The target is a putative transcriptional regulator from Burkholderiaceae, possibly a single domain of it, and the binder is a 76-residue miniprotein.

Target sequence: MEFDIRRASDIGVAVRAARKAQRLRQDDAAGSIGVSESFLGKVENGAEGVYWGKLFQVLEGLGIHLVVDVPNGAGELFTREKMGLYERAARAERRRKKQESGMDRDAIATRELI

Starting binder: SMKIKFDKAHILRALASQEDPEEAEQAVKEILEIYKEAGASEEERERFRSEMREEAKKFNGELAKVAEAILSVLDE

Modelled complex:
Amino acid sequence: MEFDIRRASDIGVAVRAARKAQRLRQDDAAGSIGVSESFLGKVENGAEGVYWGKLFQVLEGLGIHLVVDVPNGAGELFTREKMGLYERAARAERRRKKQESGMDRDAIATRELI
Amino acid sequence: SMKIKFDKAHILRALASQEDPEEAEQAVKEILEIYKEAGASEEERERFRSEMREEAKKFNGELAKVAEAILSVLDE
Repeated sequence: MEFDIRRASDIGVAVRAARKAQRLRQDDAAGSIGVSESFLGKVENGAEGVYWGKLFQVLEGLGIHLVVDVPNGAGELFTREKMGLYERAARAERRRKKQESGMDRDAIATRELI
Repeated sequence: SMKIKFDKAHILRALASQEDPEEAEQAVKEILEIYKEAGASEEERERFRSEMREEAKKFNGELAKVAEAILSVLDE
């Protein structure tokens, strides 16, 4: 069963409902999720200015799936864009590791020549 | 548009970890009543029951037994 989300307070209601449906106190839920009780309280109360990453931690920690309904055809594009983002991130990480390894090898080689 | 849905396996795991089994059983019954009040058909509620039982089978041994016992109230 899906519920429409139009504003931050709708997310807040969903978070509180999920927590209470699991019989969790706010402090216990925050501790399990890895956020402060104050942050979880702000989310439940519909605060609009919250860190996006911590918000996703709360949603995932309480078993809330966020679903985006997109126009026809955008679903296929979403899959492609997601894979492209992953591929770019993986290439950047490999480049970082290659540069770090190259610097380490160059430093070792220089020491050996001296 | 943006929508949310609740993960049944996550909720069931949380309830199966409760110290008080009567509280967990009450919570499951309340979830179904909420679905009914939101307009869920009997077919949709039966699908929910079936999916919860399938999720319980995926838990490891003792947790699975506790989860199945909690869900047995849905047969009454």

The site on the target spans the N-terminal loop from Met1 to Ile5, a helical face from Asp10 to Gln22 followed by Arg23, and the stretch from Glu60 to Asp69, which passes from helix into strand. All structures and changes in binding here come from a computational model that assesses predicted interfaces, and none is measured.

Each mutant is made from the baseline, the best design so far, and compared with it. The first baseline is the starting binder, which the model cannot place reliably on the target.

## Mutant 1: K5N and Q18A

Relative to the baseline, K5N with Q18A is predicted to disfavor complex formation. The pair removes a positive charge from the binder's first strand and an amide from its first helix. Neither design docks reliably, so no contact explains the loss, and both mutations are dropped.

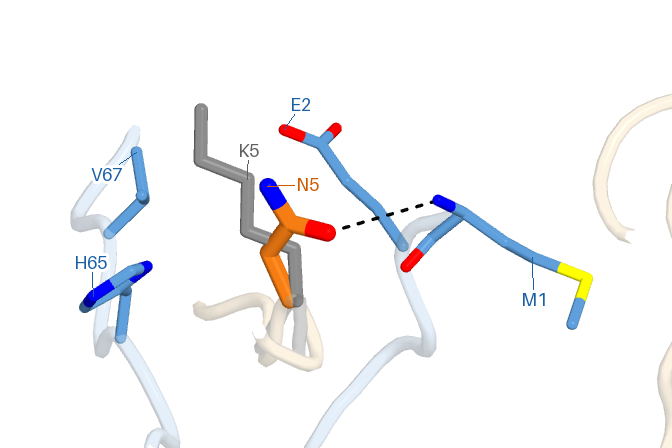
K5N near target Met1, Glu2, His65 and Val67, with the old side chain gray, the new one orange and target residues blue. In every panel, a dashed line is a polar contact in that particular model; the text follows the consensus of the predictions, so the two can differ.

## Mutant 2: I34E

With I34E included, the binder is expected to underperform the baseline. A branched hydrocarbon in the second helix becomes a carboxylate, which generally needs water or a polar partner. The binding mode remains uncertain, leaving its surroundings unknown, and the baseline stands.

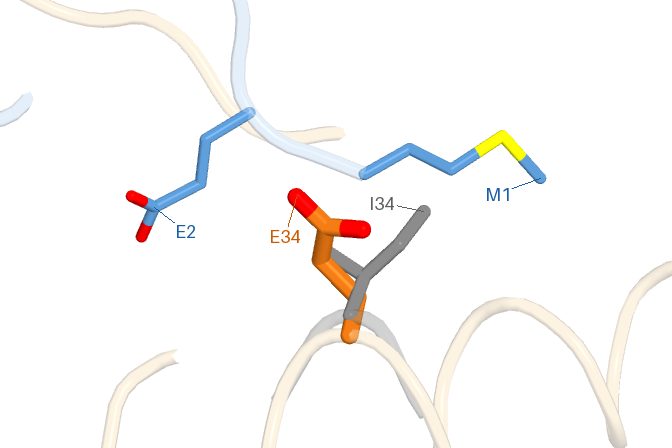
I34E near target Met1 and Glu2, with the old binder superimposed on the new pose.

## Mutant 3: H10F

H10F undermines the modelled interaction. Phenylalanine keeps a ring at this first-helix position but lacks histidine's hydrogen-bonding nitrogens. Their loss may matter, though there are no dependable contacts to confirm it. His10 stays.

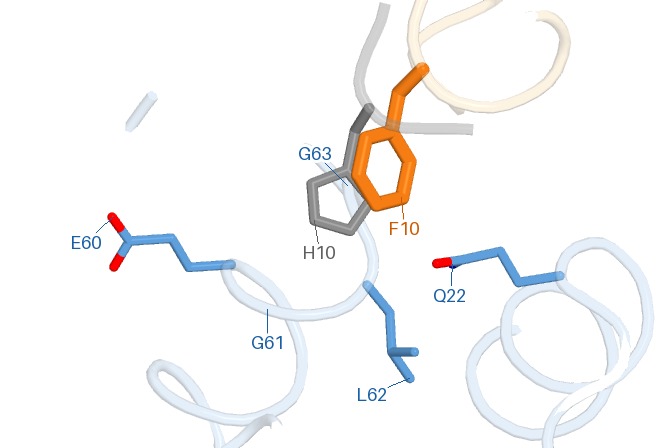
H10F near target Gln22 and Glu60 to Gly63.

## Mutant 4: K3A and A14L

Compared with the baseline, K3A with A14L seems to disfavor the predicted complex. The strand loses a long, charged side chain while the first helix gains hydrophobic bulk. With the docking unresolved, the cost cannot be assigned to either, and neither is kept.

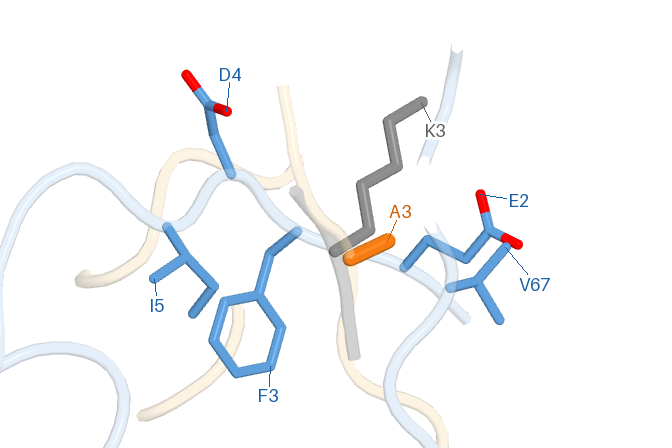
K3A near target Glu2 to Ile5 and Val67.

## Mutant 5: I4A and L15G

Carrying I4A and L15G, the binder is predicted to fall short of the baseline. Both strip away hydrophobic surface, in the strand and first helix respectively, and glycine also tends to loosen helices. A less stable fold is plausible, but there is no trustworthy interface to inspect. The pair is discarded.

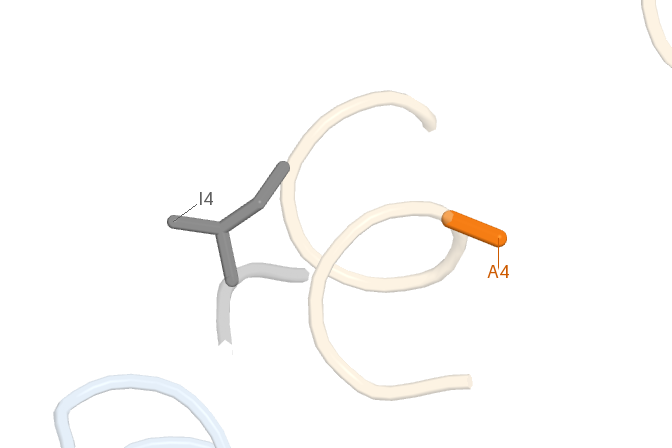
I4A, with the old binder superimposed on the new pose and no target residue close enough to draw.

## Mutant 6: M2E and Y35M

Due to M2E and Y35M, the computed interaction is weakened. The strand trades a nonpolar side chain for an acid, and the second helix trades an aromatic ring for a flexible chain. Placement on the target is still unclear, so the cause is too. Both are dropped.

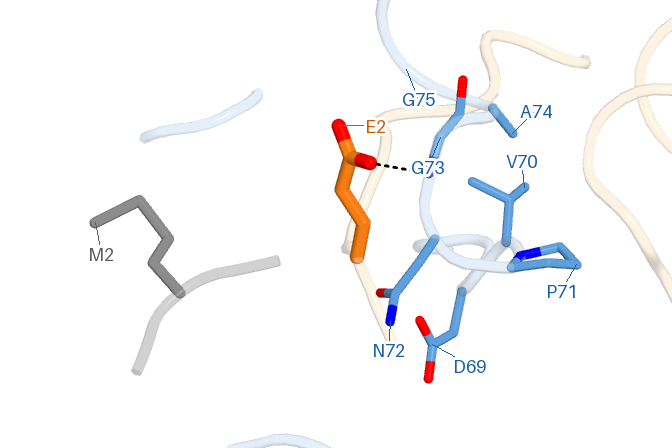
M2E near target Asp69 to Gly75, with the old binder superimposed on the new pose.

## Mutant 7: K5R and H10F

Relative to the baseline, K5R with H10F is predicted to hinder complex formation. Arginine preserves the strand's positive charge, while position 10 again loses its polar ring. H10F was unfavorable alone, so K5R evidently fails to rescue it, although no settled pose shows why. Neither is retained.

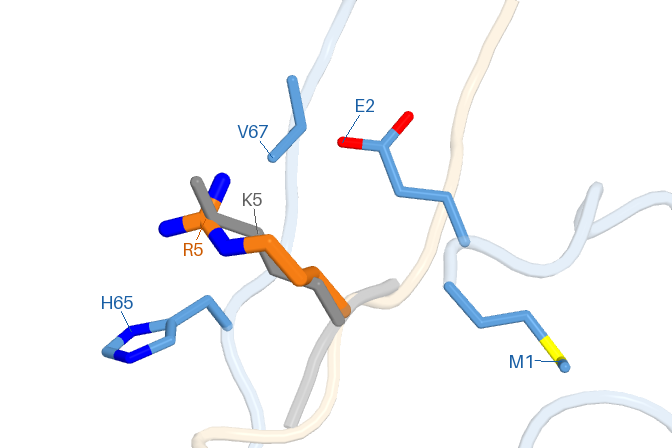
K5R near target Met1, Glu2, His65 and Val67.

## Mutant 8: Q18M

As long as Q18M is included, the binder is expected to trail the baseline. Methionine is about as long as glutamine but lacks its amide. Both mutants that remove this amide fare worse, hinting at a polar role that the uncertain structures cannot verify. Gln18 stays.

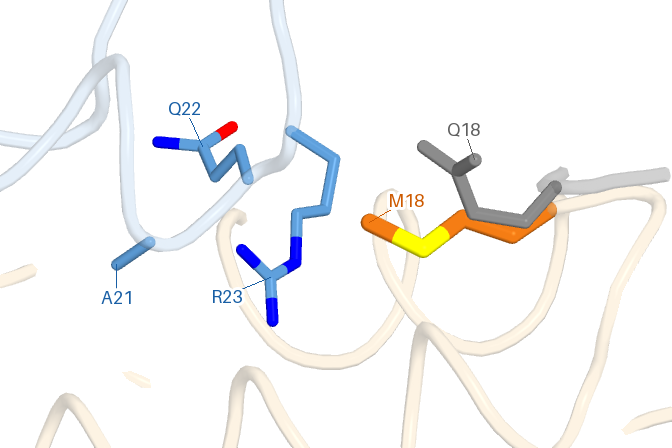
Q18M near target Ala21, Gln22 and Arg23.

## Mutant 9: A38L

Due to A38L, the predicted interaction is reinforced. The model now settles on a binding mode, yet Leu38, in the binder's second helix, makes no consistent contact with the target. Direct contacts therefore do not explain the gain, and the larger side chain may instead steady the binder's own packing. This mutant becomes the baseline.

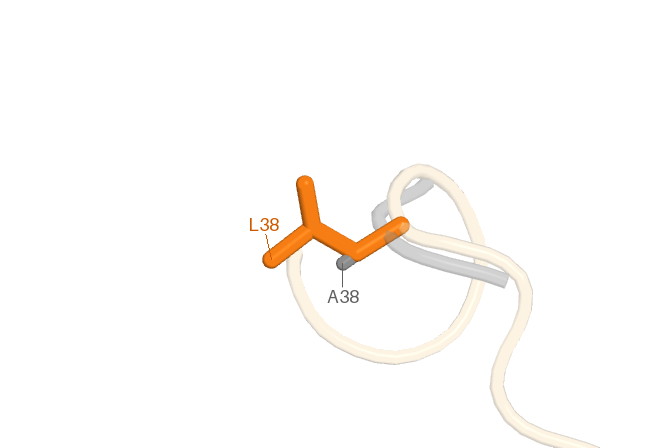
A38L, with the old binder superimposed on the new pose and no target residue close enough to draw.

## Mutant 10: I31F and Y35V

Relative to the baseline, I31F with Y35V is predicted to favor complex formation. The two positions lie a turn apart on the second helix. Phe31 rests against target Ala21, as Ile31 did. Where Tyr35 only grazed target Met1, Val35 packs against target Phe3, and binder Leu38 now reaches target Val13.

Enlarging one side chain while shrinking the other may seat the helix better on this nonpolar surface. Their separate contributions are unknown, and both are carried forward.

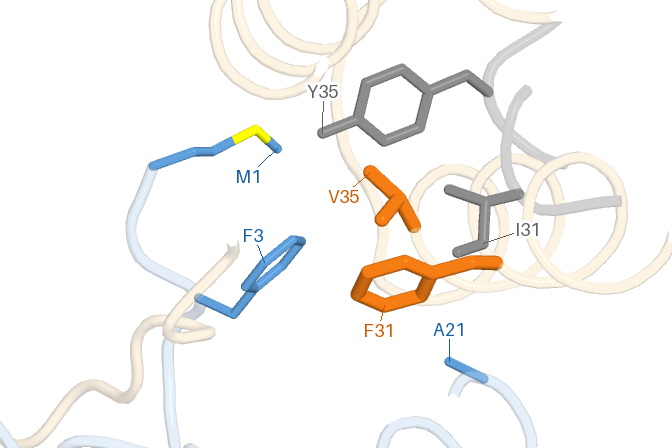
I31F and Y35V near target Met1, Phe3 and Ala21.

## Mutant 11: R13Q

With R13Q, the binder is expected to track the baseline closely. Neither arginine nor glutamine at this first-helix position touches the target consistently, which probably explains why losing the charge matters so little. The baseline keeps Arg13.

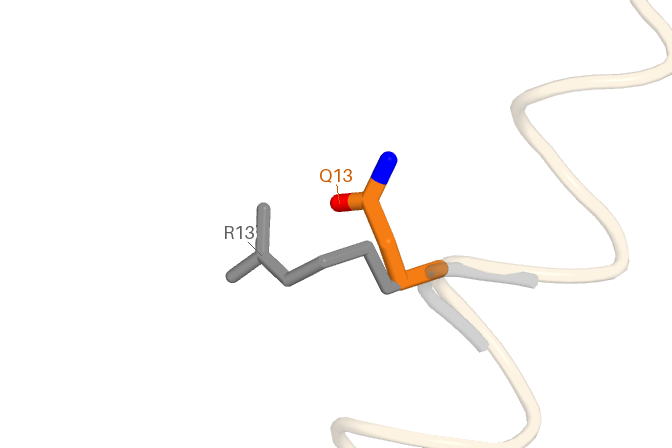
R13Q, with no target residue close enough to draw.

## Mutant 12: V35W

V35W severely undermines the modelled interaction. Val35 packs against target Phe3, whereas with tryptophan the binder no longer docks reliably. The bulky indole probably cannot fit where valine does, consistent with the earlier gain when tyrosine was replaced alongside I31F. Val35 stays.

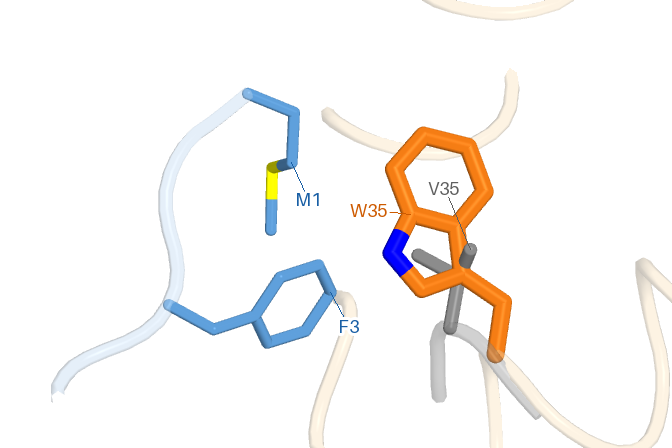
V35W near target Met1 and Phe3.

## Mutant 13: F31Y

Against the baseline, F31Y is predicted to strongly disfavor complex formation. Phe31 lies against target Ala21, and adding just a hydroxyl leaves the binding mode undefined. Nonpolar isoleucine and phenylalanine both make this contact, so the hydroxyl may be crowded or buried without a hydrogen-bond partner. Phe31 is retained.

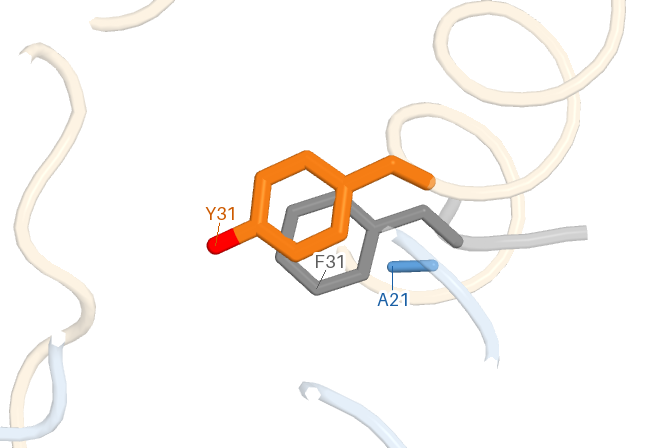
F31Y near target Ala21.

## Mutant 14: M2L

As long as M2L is included, the binder is predicted to outbind the baseline. Like methionine, Leu2 packs against target Ile5 and shares a backbone hydrogen bond with it, but the contact with target Leu66 disappears. Elsewhere, binder Lys3 gains a salt bridge to target Asp4, binder Ile11 meets target Ala18, and binder Leu38 meets target Asp10.

The shorter, branched leucine may let the strand settle in a way that benefits the wider interface. M2L joins the baseline.

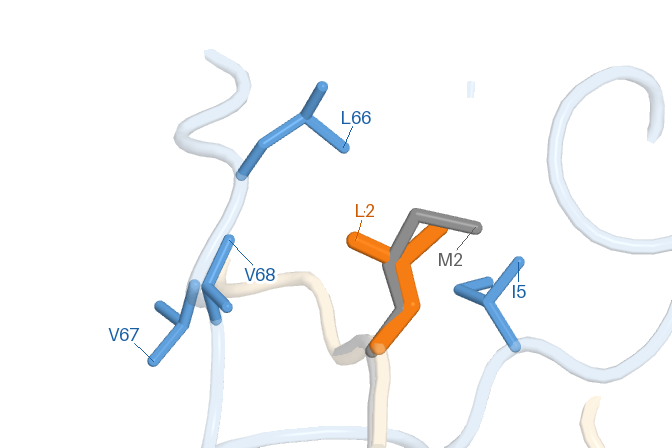
M2L near target Ile5, Leu66, Val67 and Val68.

## Mutant 15: L2M and H10R

Due to L2M and H10R, the computed interaction is undermined. Met2 recovers its contact with target Leu66. Arg10 keeps histidine's packing on target Leu62 and Gly63 and its hydrogen bond to the Gly61 backbone, adding one to the Glu60 backbone. Binder Lys3 also gains a salt bridge to target Asp69.

However, binder Ile11 loses target Ala18 and Gln22, and binder Gln18 loses its hydrogen bond to the target Gln22 backbone, suggesting that the first helix shifts. Since L2M reverses a favorable mutation, H10R cannot be blamed alone. Neither is kept.

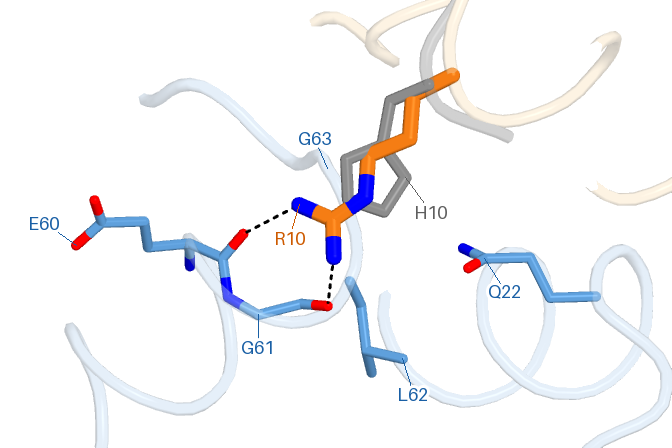
H10R near target Gln22 and Glu60 to Gly63.

## Mutant 16: R13Q and I34E

Relative to the baseline, R13Q with I34E seems to favor the predicted complex. Position 13 still has no consistent target contact. Ile34 packed against target Ala17 and Lys20, while Glu34 keeps the Ala17 contact and forms a salt bridge with Lys20. Binder Glu23 gains contact with target Arg23, and binder Leu38 with target Ala14, although binder Phe6 loses target Ala17 and binder Ile11 loses target Ala21.

R13Q alone made little difference on an earlier baseline, so the new charge pair is the likelier cause. I34E was unfavorable in the starting binder, which suggests that the acid helps only once the helix is positioned beside Lys20. Both mutations are carried forward.

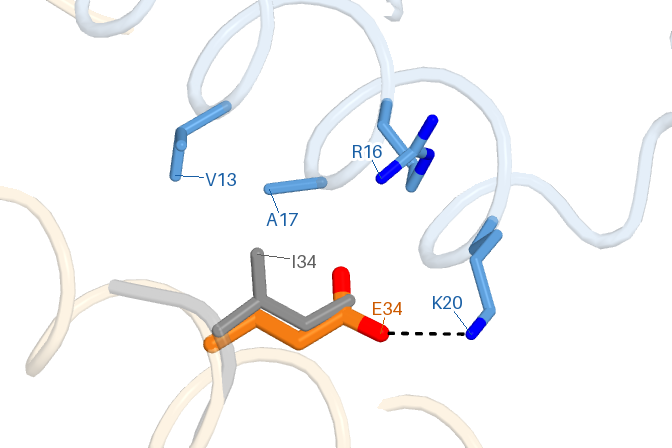
I34E near target Val13, Arg16, Ala17 and Lys20.

## Mutant 17: E51D

With E51D, the binder is expected to underperform the baseline. Glu51, in the third helix, packs against target Met1 and hydrogen-bonds to its backbone. Aspartate has the same charge but is a methylene shorter, and apparently cannot reach.

Binder Lys5 gains contacts with target His65 and Val67, and binder Ile11 regains target Ala21. Against this, the salt bridge from binder Glu34 to target Lys20 breaks, binder Glu37 loses target Val13, and binder Leu38 loses target Asp10. Glu51 stays.

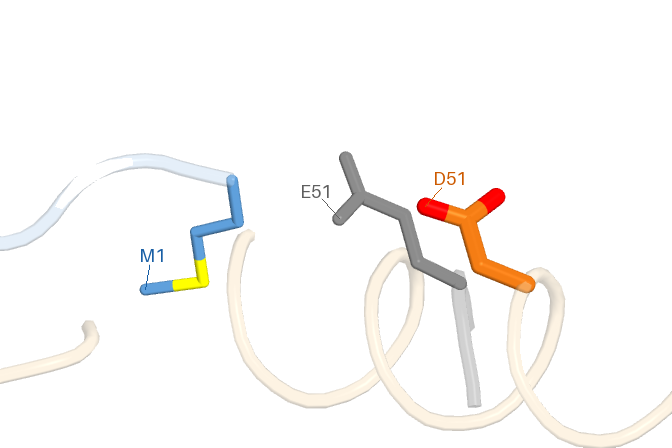
E51D near target Met1.

## What the target asks of a binder

The best design overall is mutant 16, which carries M2L, R13Q, I31F, I34E, Y35V and A38L. It has a well-defined modelled interface and is predicted to bind far better than the starting binder.

Final binder: SLKIKFDKAHILQALASQEDPEEAEQAVKEFLEEVKELGASEEERERFRSEMREEAKKFNGELAKVAEAILSVLDE

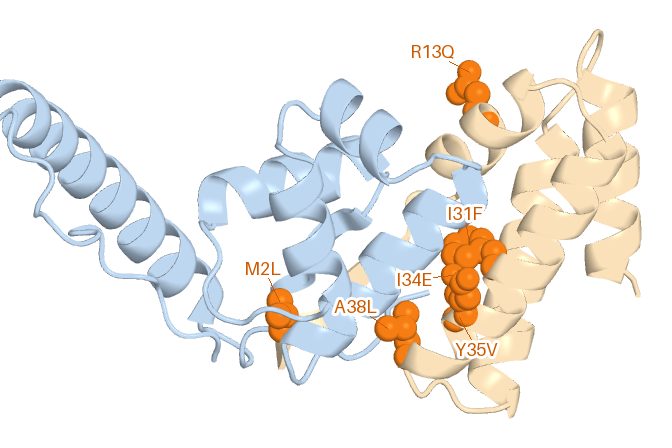
The final complex, with the target pale blue, the binder pale orange and side chains that differ from the start as orange spheres.

The predictions favor a binder whose first strand makes backbone hydrogen bonds with target Phe3 and Ile5 on one side and His65, Val67 and Asp69 on the other. This strand carries nonpolar side chains: leucine in preference to methionine at position 2, against target Ile5, with Ile4 and Phe6 against target Phe3, Ala14 and Ile64.

Along the second helix, they favor closely fitted hydrophobic residues. Binder Phe31 covers target Ala17 and Ala21, the compact Val35 meets target Phe3, and Leu38 lies against target Phe3, Asp10, Val13 and Ala14. Beside this patch, acids match the target's positive charges, with binder Glu34 pairing with Lys20, and binder Glu23 and Glu30 with Arg23.

Polar groups with the right reach complete the modelled interface. Binder His10 hydrogen-bonds to target Gln22 and the Gly61 backbone, binder Gln18 to the Gln22 backbone, and binder Glu51 to the Met1 backbone. Binder position 13 accepts either arginine or glutamine.

The predictions argue most strongly against tryptophan at binder position 35 and tyrosine at 31. They also disfavor shortening Glu51 and, on the weaker evidence of uncertain structures, putting nonpolar side chains in place of His10 or Gln18.